# Side-chain replacements in a minibinder against a cupin barrel protein

Target, a cupin 2 conserved barrel domain protein from Natrialbaceae: MDHVKAADAALEEVADGVYLGDLSTGDRASMKYWRVEPGATLPSHEHEHEQIGYVLQGTLTAIVDGGEVVLEEGDAYRFPSNERHGAENRSDEPAVGLGVLSPPRTVPDWRE

Starting minibinder, 66 residues: GAYNSNYTAGEYERLDRRARRLRRYLKRNAGDDSPRVRRAKARLREVLFILYVVAPSEEELRRRSQ

The site comprised a target strand around Glu12 to Ala15, the stretch from Leu42 to His49, and a loop running through Pro108 and Trp110. The binder's N-terminal loop lay along the target's Pro43 to Glu46, its first helix faced the Trp110 loop, and its second helix set Phe49, Tyr52 and Val53 around the target's Val14. All structures and binding effects here were computed, and none was tested experimentally.

Each round started from the best design so far and was compared with it. Replaced residues always belong to the binder.

## Round 1: alanine 2 to valine, aspartate 16 to glutamate

Ala2, in the N-terminal loop, touched the target's Ser44. Asp16, in the first helix, lay against Trp110 and near the like charge of Asp109.

The modelled interaction got stronger, and both replacements were kept. Val2 also reached the target's His45 and Arg84, while Glu16 settled on Pro108, away from Asp109. Broader packing or reduced repulsion could explain the gain.

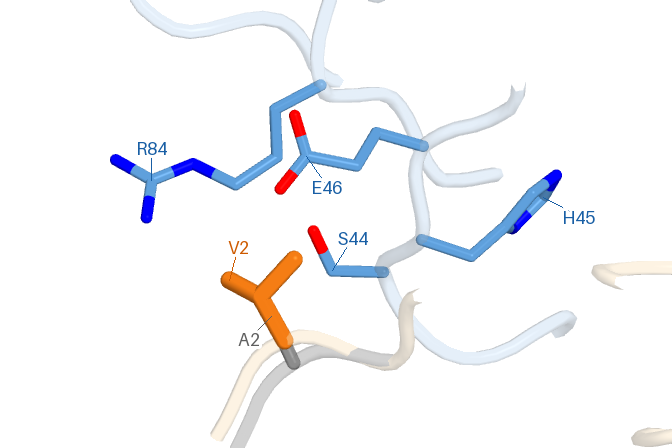
Alanine 2 to valine, with the old side chain gray, the new one orange and the target's Ser44, His45, Glu46 and Arg84 blue. These views use one predicted model apiece and draw its polar contacts as dashes; the text goes by what most predictions agree on, which may be fewer bonds.

## Round 2: tyrosine 12 to leucine, lysine 27 to arginine, aspartate 32 to serine

Tyr12 and Lys27 sat in the first helix and Asp32 in the following loop, none in steady contact with the target at this stage.

The set was predicted to stabilize the complex and was carried forward. The new side chains also stayed clear of the target. The binder's Arg20 gained a hydrogen bond to the target's Trp110 backbone, and Ala55 a backbone hydrogen bond to Arg105, so the benefit was probably indirect.

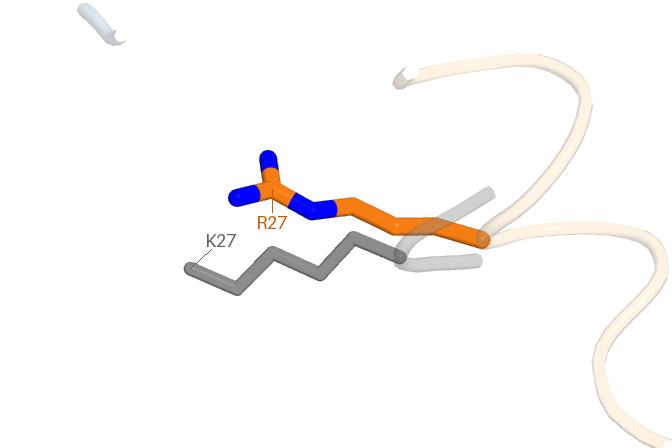
Lysine 27 to arginine, with no target residue near enough to be drawn.

## Round 3: proline 56 to aspartate, glutamate 60 to leucine

Pro56, in the loop after the second helix, grazed the target's Arg105. Glu60, in the third helix, rested against the like-charged Glu48.

Predicted binding was essentially unchanged, and neither replacement was kept. Leu60 lay against the target's Glu48, His49 and Pro103. Asp56 hydrogen-bonded to the Glu48 backbone but brought its own negative charge close, perhaps trading one repulsion for another.

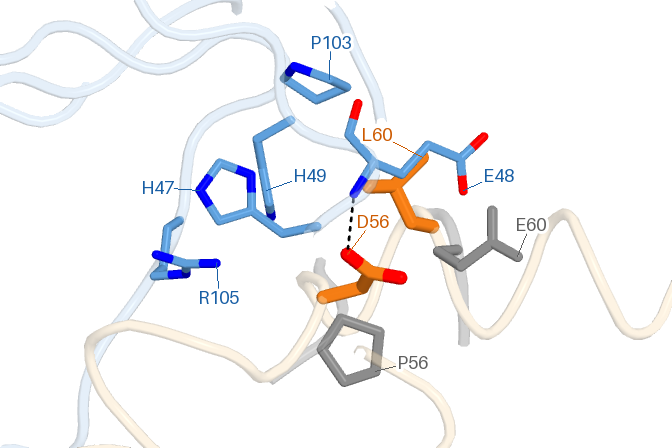
Glutamate 60 to leucine and proline 56 to aspartate, beside the target's His47, Glu48, His49, Pro103 and Arg105.

## Round 4: glutamate 16 to lysine, isoleucine 50 to valine

Glu16 lay on the target's Pro108 and Trp110. Ile50, in the second helix, had no lasting target contact.

This pair strengthened the modelled interaction and joined the best design so far. Lys16 kept the same partners, Val50 stayed off the target, and the binder's Leu51 gained contact with Trp110. A positive charge may suit a loop carrying Asp109, although no salt bridge appeared and the two effects were not separated.

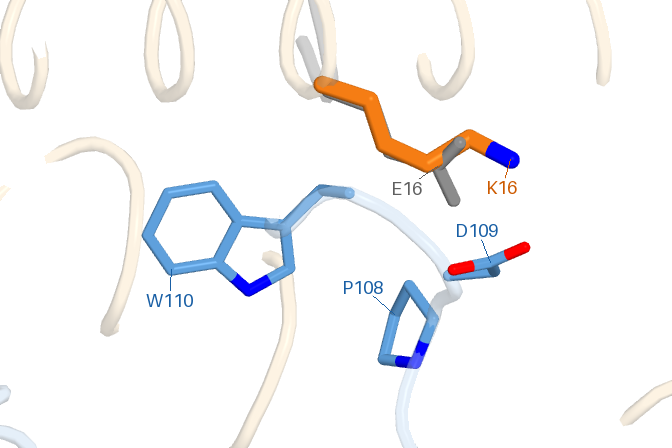
Glutamate 16 to lysine, near the target's Pro108, Asp109 and Trp110.

## Round 5: lysine 16 to tyrosine, alanine 55 to isoleucine

Lys16 rested on the target's Pro108 and Trp110, and Ala55, just past the second helix, made a backbone hydrogen bond to Arg105.

The complex was predicted to be much less stable, so both were dropped. Tyr16 only brushed Pro108 and left Trp110, while Ile55 pressed against Arg105 without the hydrogen bond. A branched side chain may have kept the backbone from approaching closely.

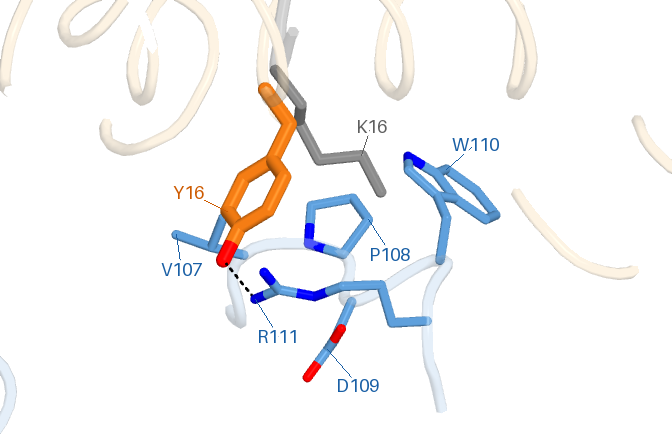
Lysine 16 to tyrosine, beside the target's loop from Val107 to Arg111.

## Round 6: valine 53 to phenylalanine, valine 54 to glycine, glutamate 58 to aspartate

In the second helix, Val53 touched the target's Val14 and His45 and made a backbone hydrogen bond to Arg105, while Val54 touched His45. Glu58, in the third helix, skimmed Thr106.

The modelled interaction became far weaker, and the set was discarded. The binder shifted position: Phe53 reached the target's Leu20 but lost Val14 and the hydrogen bond, and Gly54 made no steady contact. Asp58 formed a salt bridge with Arg84, but the binder's Val2 lost its partners. The ring may have been too large for the space valine had filled.

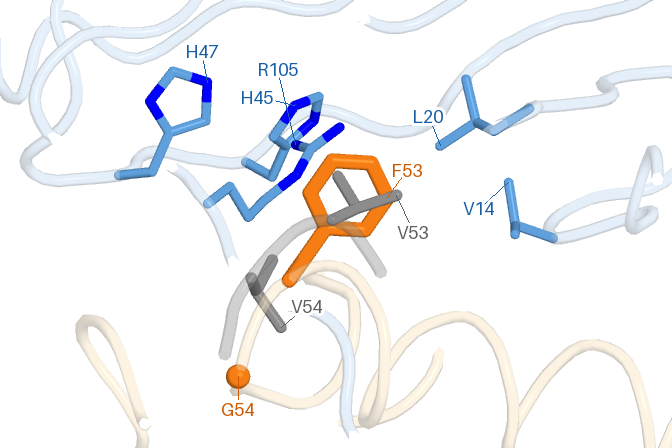
Valine 53 to phenylalanine and valine 54 to glycine, with the target's Val14, Leu20, His45, His47 and Arg105.

## Round 7: lysine 16 to valine, arginine 36 to glutamate

Lys16 contacted the target's Pro108 and Trp110. Arg36, in the second helix, had no steady target partner.

Predicted stability stayed about level, and the best design so far stood. Val16 held both contacts, and Glu36 made none. Nonpolar contact therefore seemed able to serve at position 16 without a positive charge.

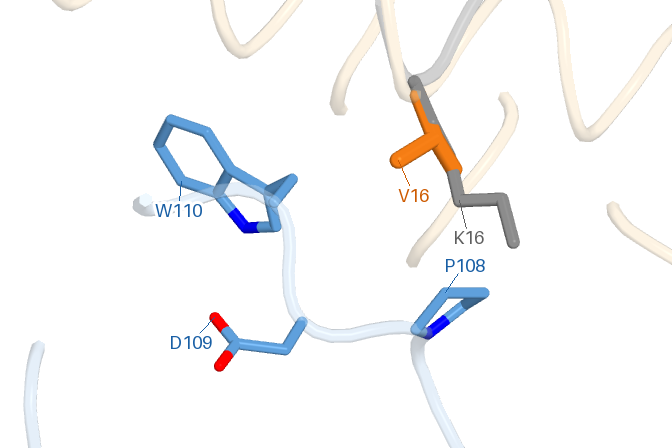
Lysine 16 to valine, with the target's Pro108, Asp109 and Trp110.

## Round 8: valine 2 to isoleucine, leucine 51 to tyrosine

Val2 touched the target's Ser44, His45 and Arg84. Leu51, in the second helix, lay against Pro108 and Trp110.

A large destabilization was predicted, and neither was retained. Ile2 came away from the target, and the binder's Tyr3 lost its backbone pairing with Ser44. Tyr51 kept leucine's partners, but the binder's Arg20 lost hold of Trp110. Extra bulk may have disturbed either patch.

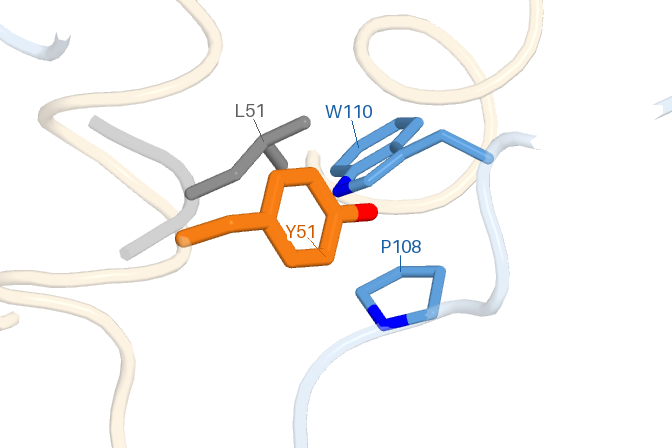
Leucine 51 to tyrosine, against the target's Pro108 and Trp110.

## Round 9: lysine 16 to phenylalanine, arginine 45 to tyrosine, glutamate 60 to lysine

Lys16 sat on the target's Pro108 and Trp110, Arg45 of the second helix on Glu13 and Ala15, and Glu60 on Glu48.

Together these sharply weakened the modelled interaction and were set aside. Locally they looked favorable: Phe16 added the target's Val107, Tyr45 hydrogen-bonded to Glu13, and Lys60 formed a salt bridge with Glu48. The binder's Val2 lost Ser44 and His45, but the contacts did not clearly explain so large a decline.

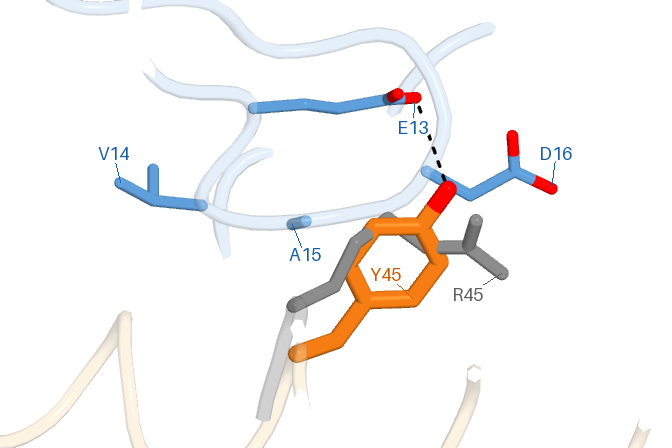
Arginine 45 to tyrosine, alongside the target's Glu13, Val14, Ala15 and Asp16.

## Round 10: valine 2 to asparagine, glutamate 58 to lysine

Val2 lay against the target's Ser44, His45 and Arg84, while Glu58 scarcely reached Thr106.

The predicted complex grew more stable, and this became the best design so far. Asn2 hydrogen-bonded to Ser44 and still touched Arg84, and Lys58 settled against Thr106. A small amide plausibly suited that polar patch, and the charge reversal may have suited an acidic target, but neither was tested alone.

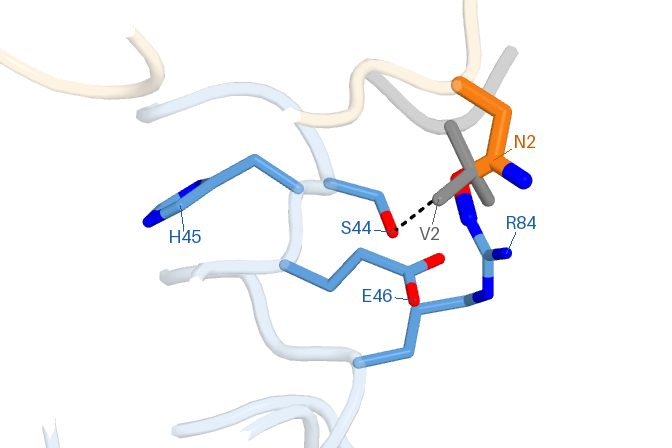
Valine 2 to asparagine, among the target's Ser44, His45, Glu46 and Arg84.

## Round 11: glycine 1 to arginine, alanine 55 to valine

Gly1 grazed the target's Ser44, and Ala55 made its backbone hydrogen bond to Arg105.

The modelled interaction got weaker, so the pair was not kept. Arg1 gained no new partner. Val55 touched Arg105 and Pro108 but lost the hydrogen bond, as isoleucine had, again suggesting that branching fitted poorly here.

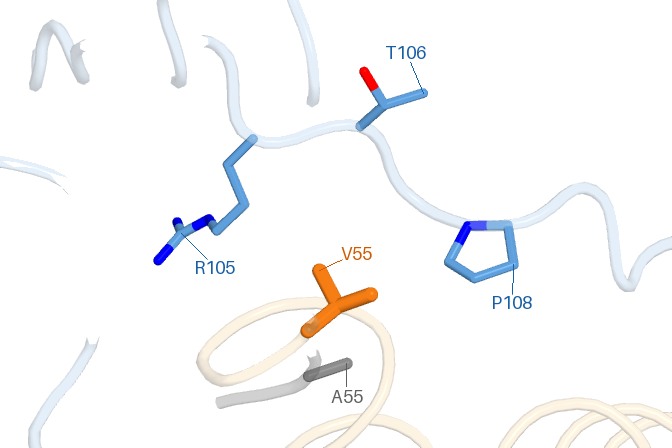
Alanine 55 to valine, near the target's Arg105, Thr106 and Pro108.

## Round 12: lysine 16 to alanine, alanine 19 to serine, leucine 51 to methionine

Lys16 and Ala19 of the first helix and Leu51 of the second all touched the target's Trp110, and Leu51 also met Pro108.

The replacements were predicted to destabilize the complex greatly and were abandoned. Ala16 still touched Trp110, but Ser19 and Met51 did not, and the binder's Arg20 and Arg23 lost it too. The nonpolar cradle around the indole ring had apparently come apart.

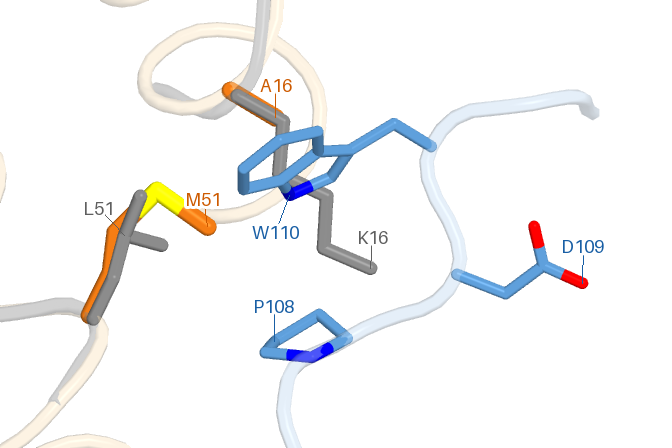
Leucine 51 to methionine and lysine 16 to alanine, with the target's Pro108, Asp109 and Trp110.

## Round 13: phenylalanine 49 to valine, tyrosine 52 to lysine

Phe49 lay among the target's Val14, Leu42, Pro43 and His45. Tyr52 touched Glu12, Val14 and Trp110 and hydrogen-bonded to Trp110, Arg111 and, through a backbone bond, Arg105.

Modelled binding was far weaker, and the pair was dropped. The variant could not be placed reliably on the target, leaving its contacts unknown. Losing both rings probably emptied the center of the interface.

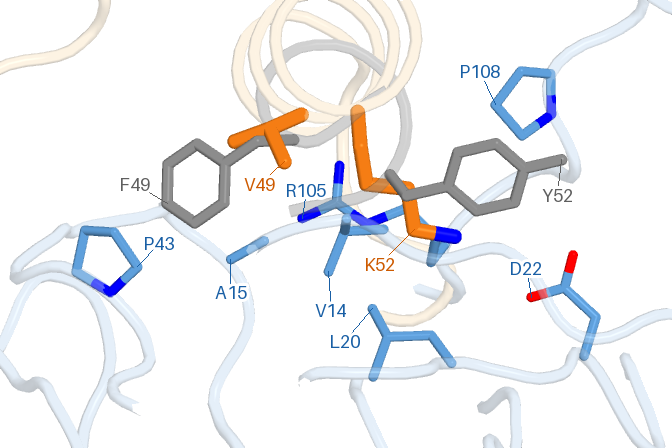
Tyrosine 52 to lysine and phenylalanine 49 to valine, overlaid on the earlier design's pose near the target's Val14, Leu20, Pro43 and Arg105.

## Round 14: glycine 1 to serine, glutamate 60 to aspartate

Gly1 brushed the target's Ser44, and Glu60 lay against Glu48.

Predicted stability fell, and the best design so far remained. Ser1 only skimmed Pro43 and Ser44, and Asp60 kept the like-charge contact. The binder's Asn2 lost Arg84 and Val54 lost His45, which may have contributed.

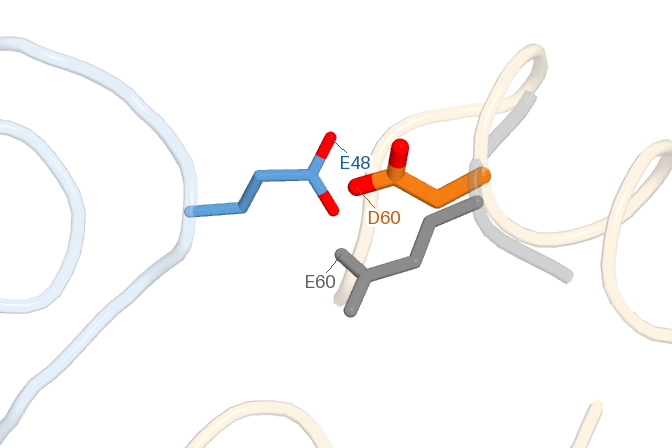
Glutamate 60 to aspartate, next to the target's Glu48.

## Round 15: arginine 24 to lysine, glutamate 60 to arginine

Arg24, in the first helix, formed a salt bridge with the target's Glu112. Glu60 faced Glu48.

The modelled interaction weakened greatly, and both were discarded. Lys24 no longer held Glu112, perhaps for lack of reach. Arg60 paired with Glu48, but the binder's Arg63 lost its own salt bridge to that residue, so the new pairing may merely have displaced an old one.

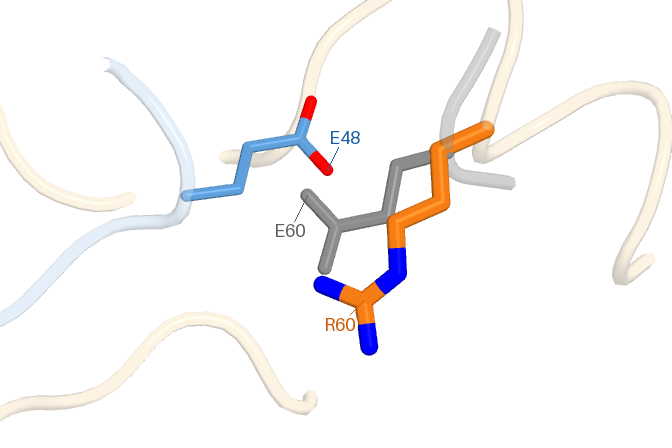
Glutamate 60 to arginine, facing the target's Glu48.

## Round 16: alanine 19 to valine, arginine 23 to isoleucine, valine 54 to leucine

Ala19 and Arg23, both in the first helix, touched the target's Trp110, and Arg23 also formed a salt bridge with Glu12. Val54 touched His45.

This set was predicted to destabilize the complex severely and was not kept. Val19 and Leu54 retained their partners, but Ile23 hardly reached Trp110 and could not pair with Glu12. That loss was a plausible cause, though the binder's Asn2 also lost its hydrogen bond to Ser44.

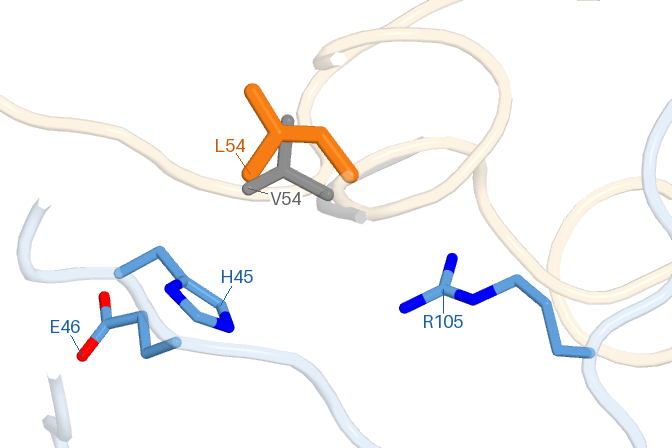
Valine 54 to leucine, with the target's His45, Glu46 and Arg105.

## The resulting design

The best design overall came from round 10: GNYNSNYTAGELERLKRRARRLRRYLRRNAGSDSPRVRRAKARLREVLFVLYVVAPSKEELRRRSQ

It carried Asn2, Leu12, Lys16, Arg27, Ser32, Val50 and Lys58, accumulated in rounds 1, 2, 4 and 10. Its interface was modelled with confidence, and its predicted interaction was much stronger than the starting design's.

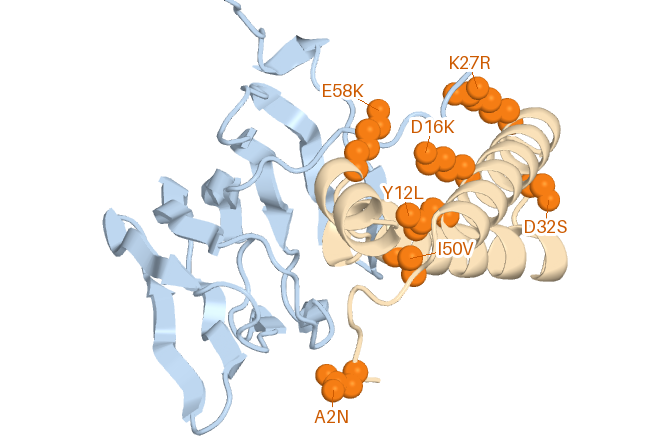
The whole final complex, with the target pale blue, the binder pale orange and side chains that differ from the start as orange spheres.

## What this target wants from a binder

Since replacements were always combined, preferences at single positions are inferences. The predictions favored a center of aromatic Phe49 and Tyr52 with compact Val53 over the target's Val14, and Val54 against His45. They also favored enclosing the target's Trp110 with the binder's Ala19, Leu48, Leu51 and the long side chains of Arg20 and Arg23. Lysine or valine served at position 16.

At the edges, the predictions favored arginines at binder positions 23, 24 and 63, paired with the target's Glu12, Glu112 and Glu48, and lysine at 58 against Thr106. Asparagine at 2 suited Ser44, next to the backbone pairing made by Tyr3, and alanine at 55 preserved the backbone hydrogen bond to Arg105.

The predictions argued against removing the central rings, shortening Arg23 or Arg24, branching at 55, and adding aromatic bulk at 16, 51 or 53. Variants with a positive residue at 60 fared much worse despite a new salt bridge, so an added contact was best judged alongside what was lost elsewhere.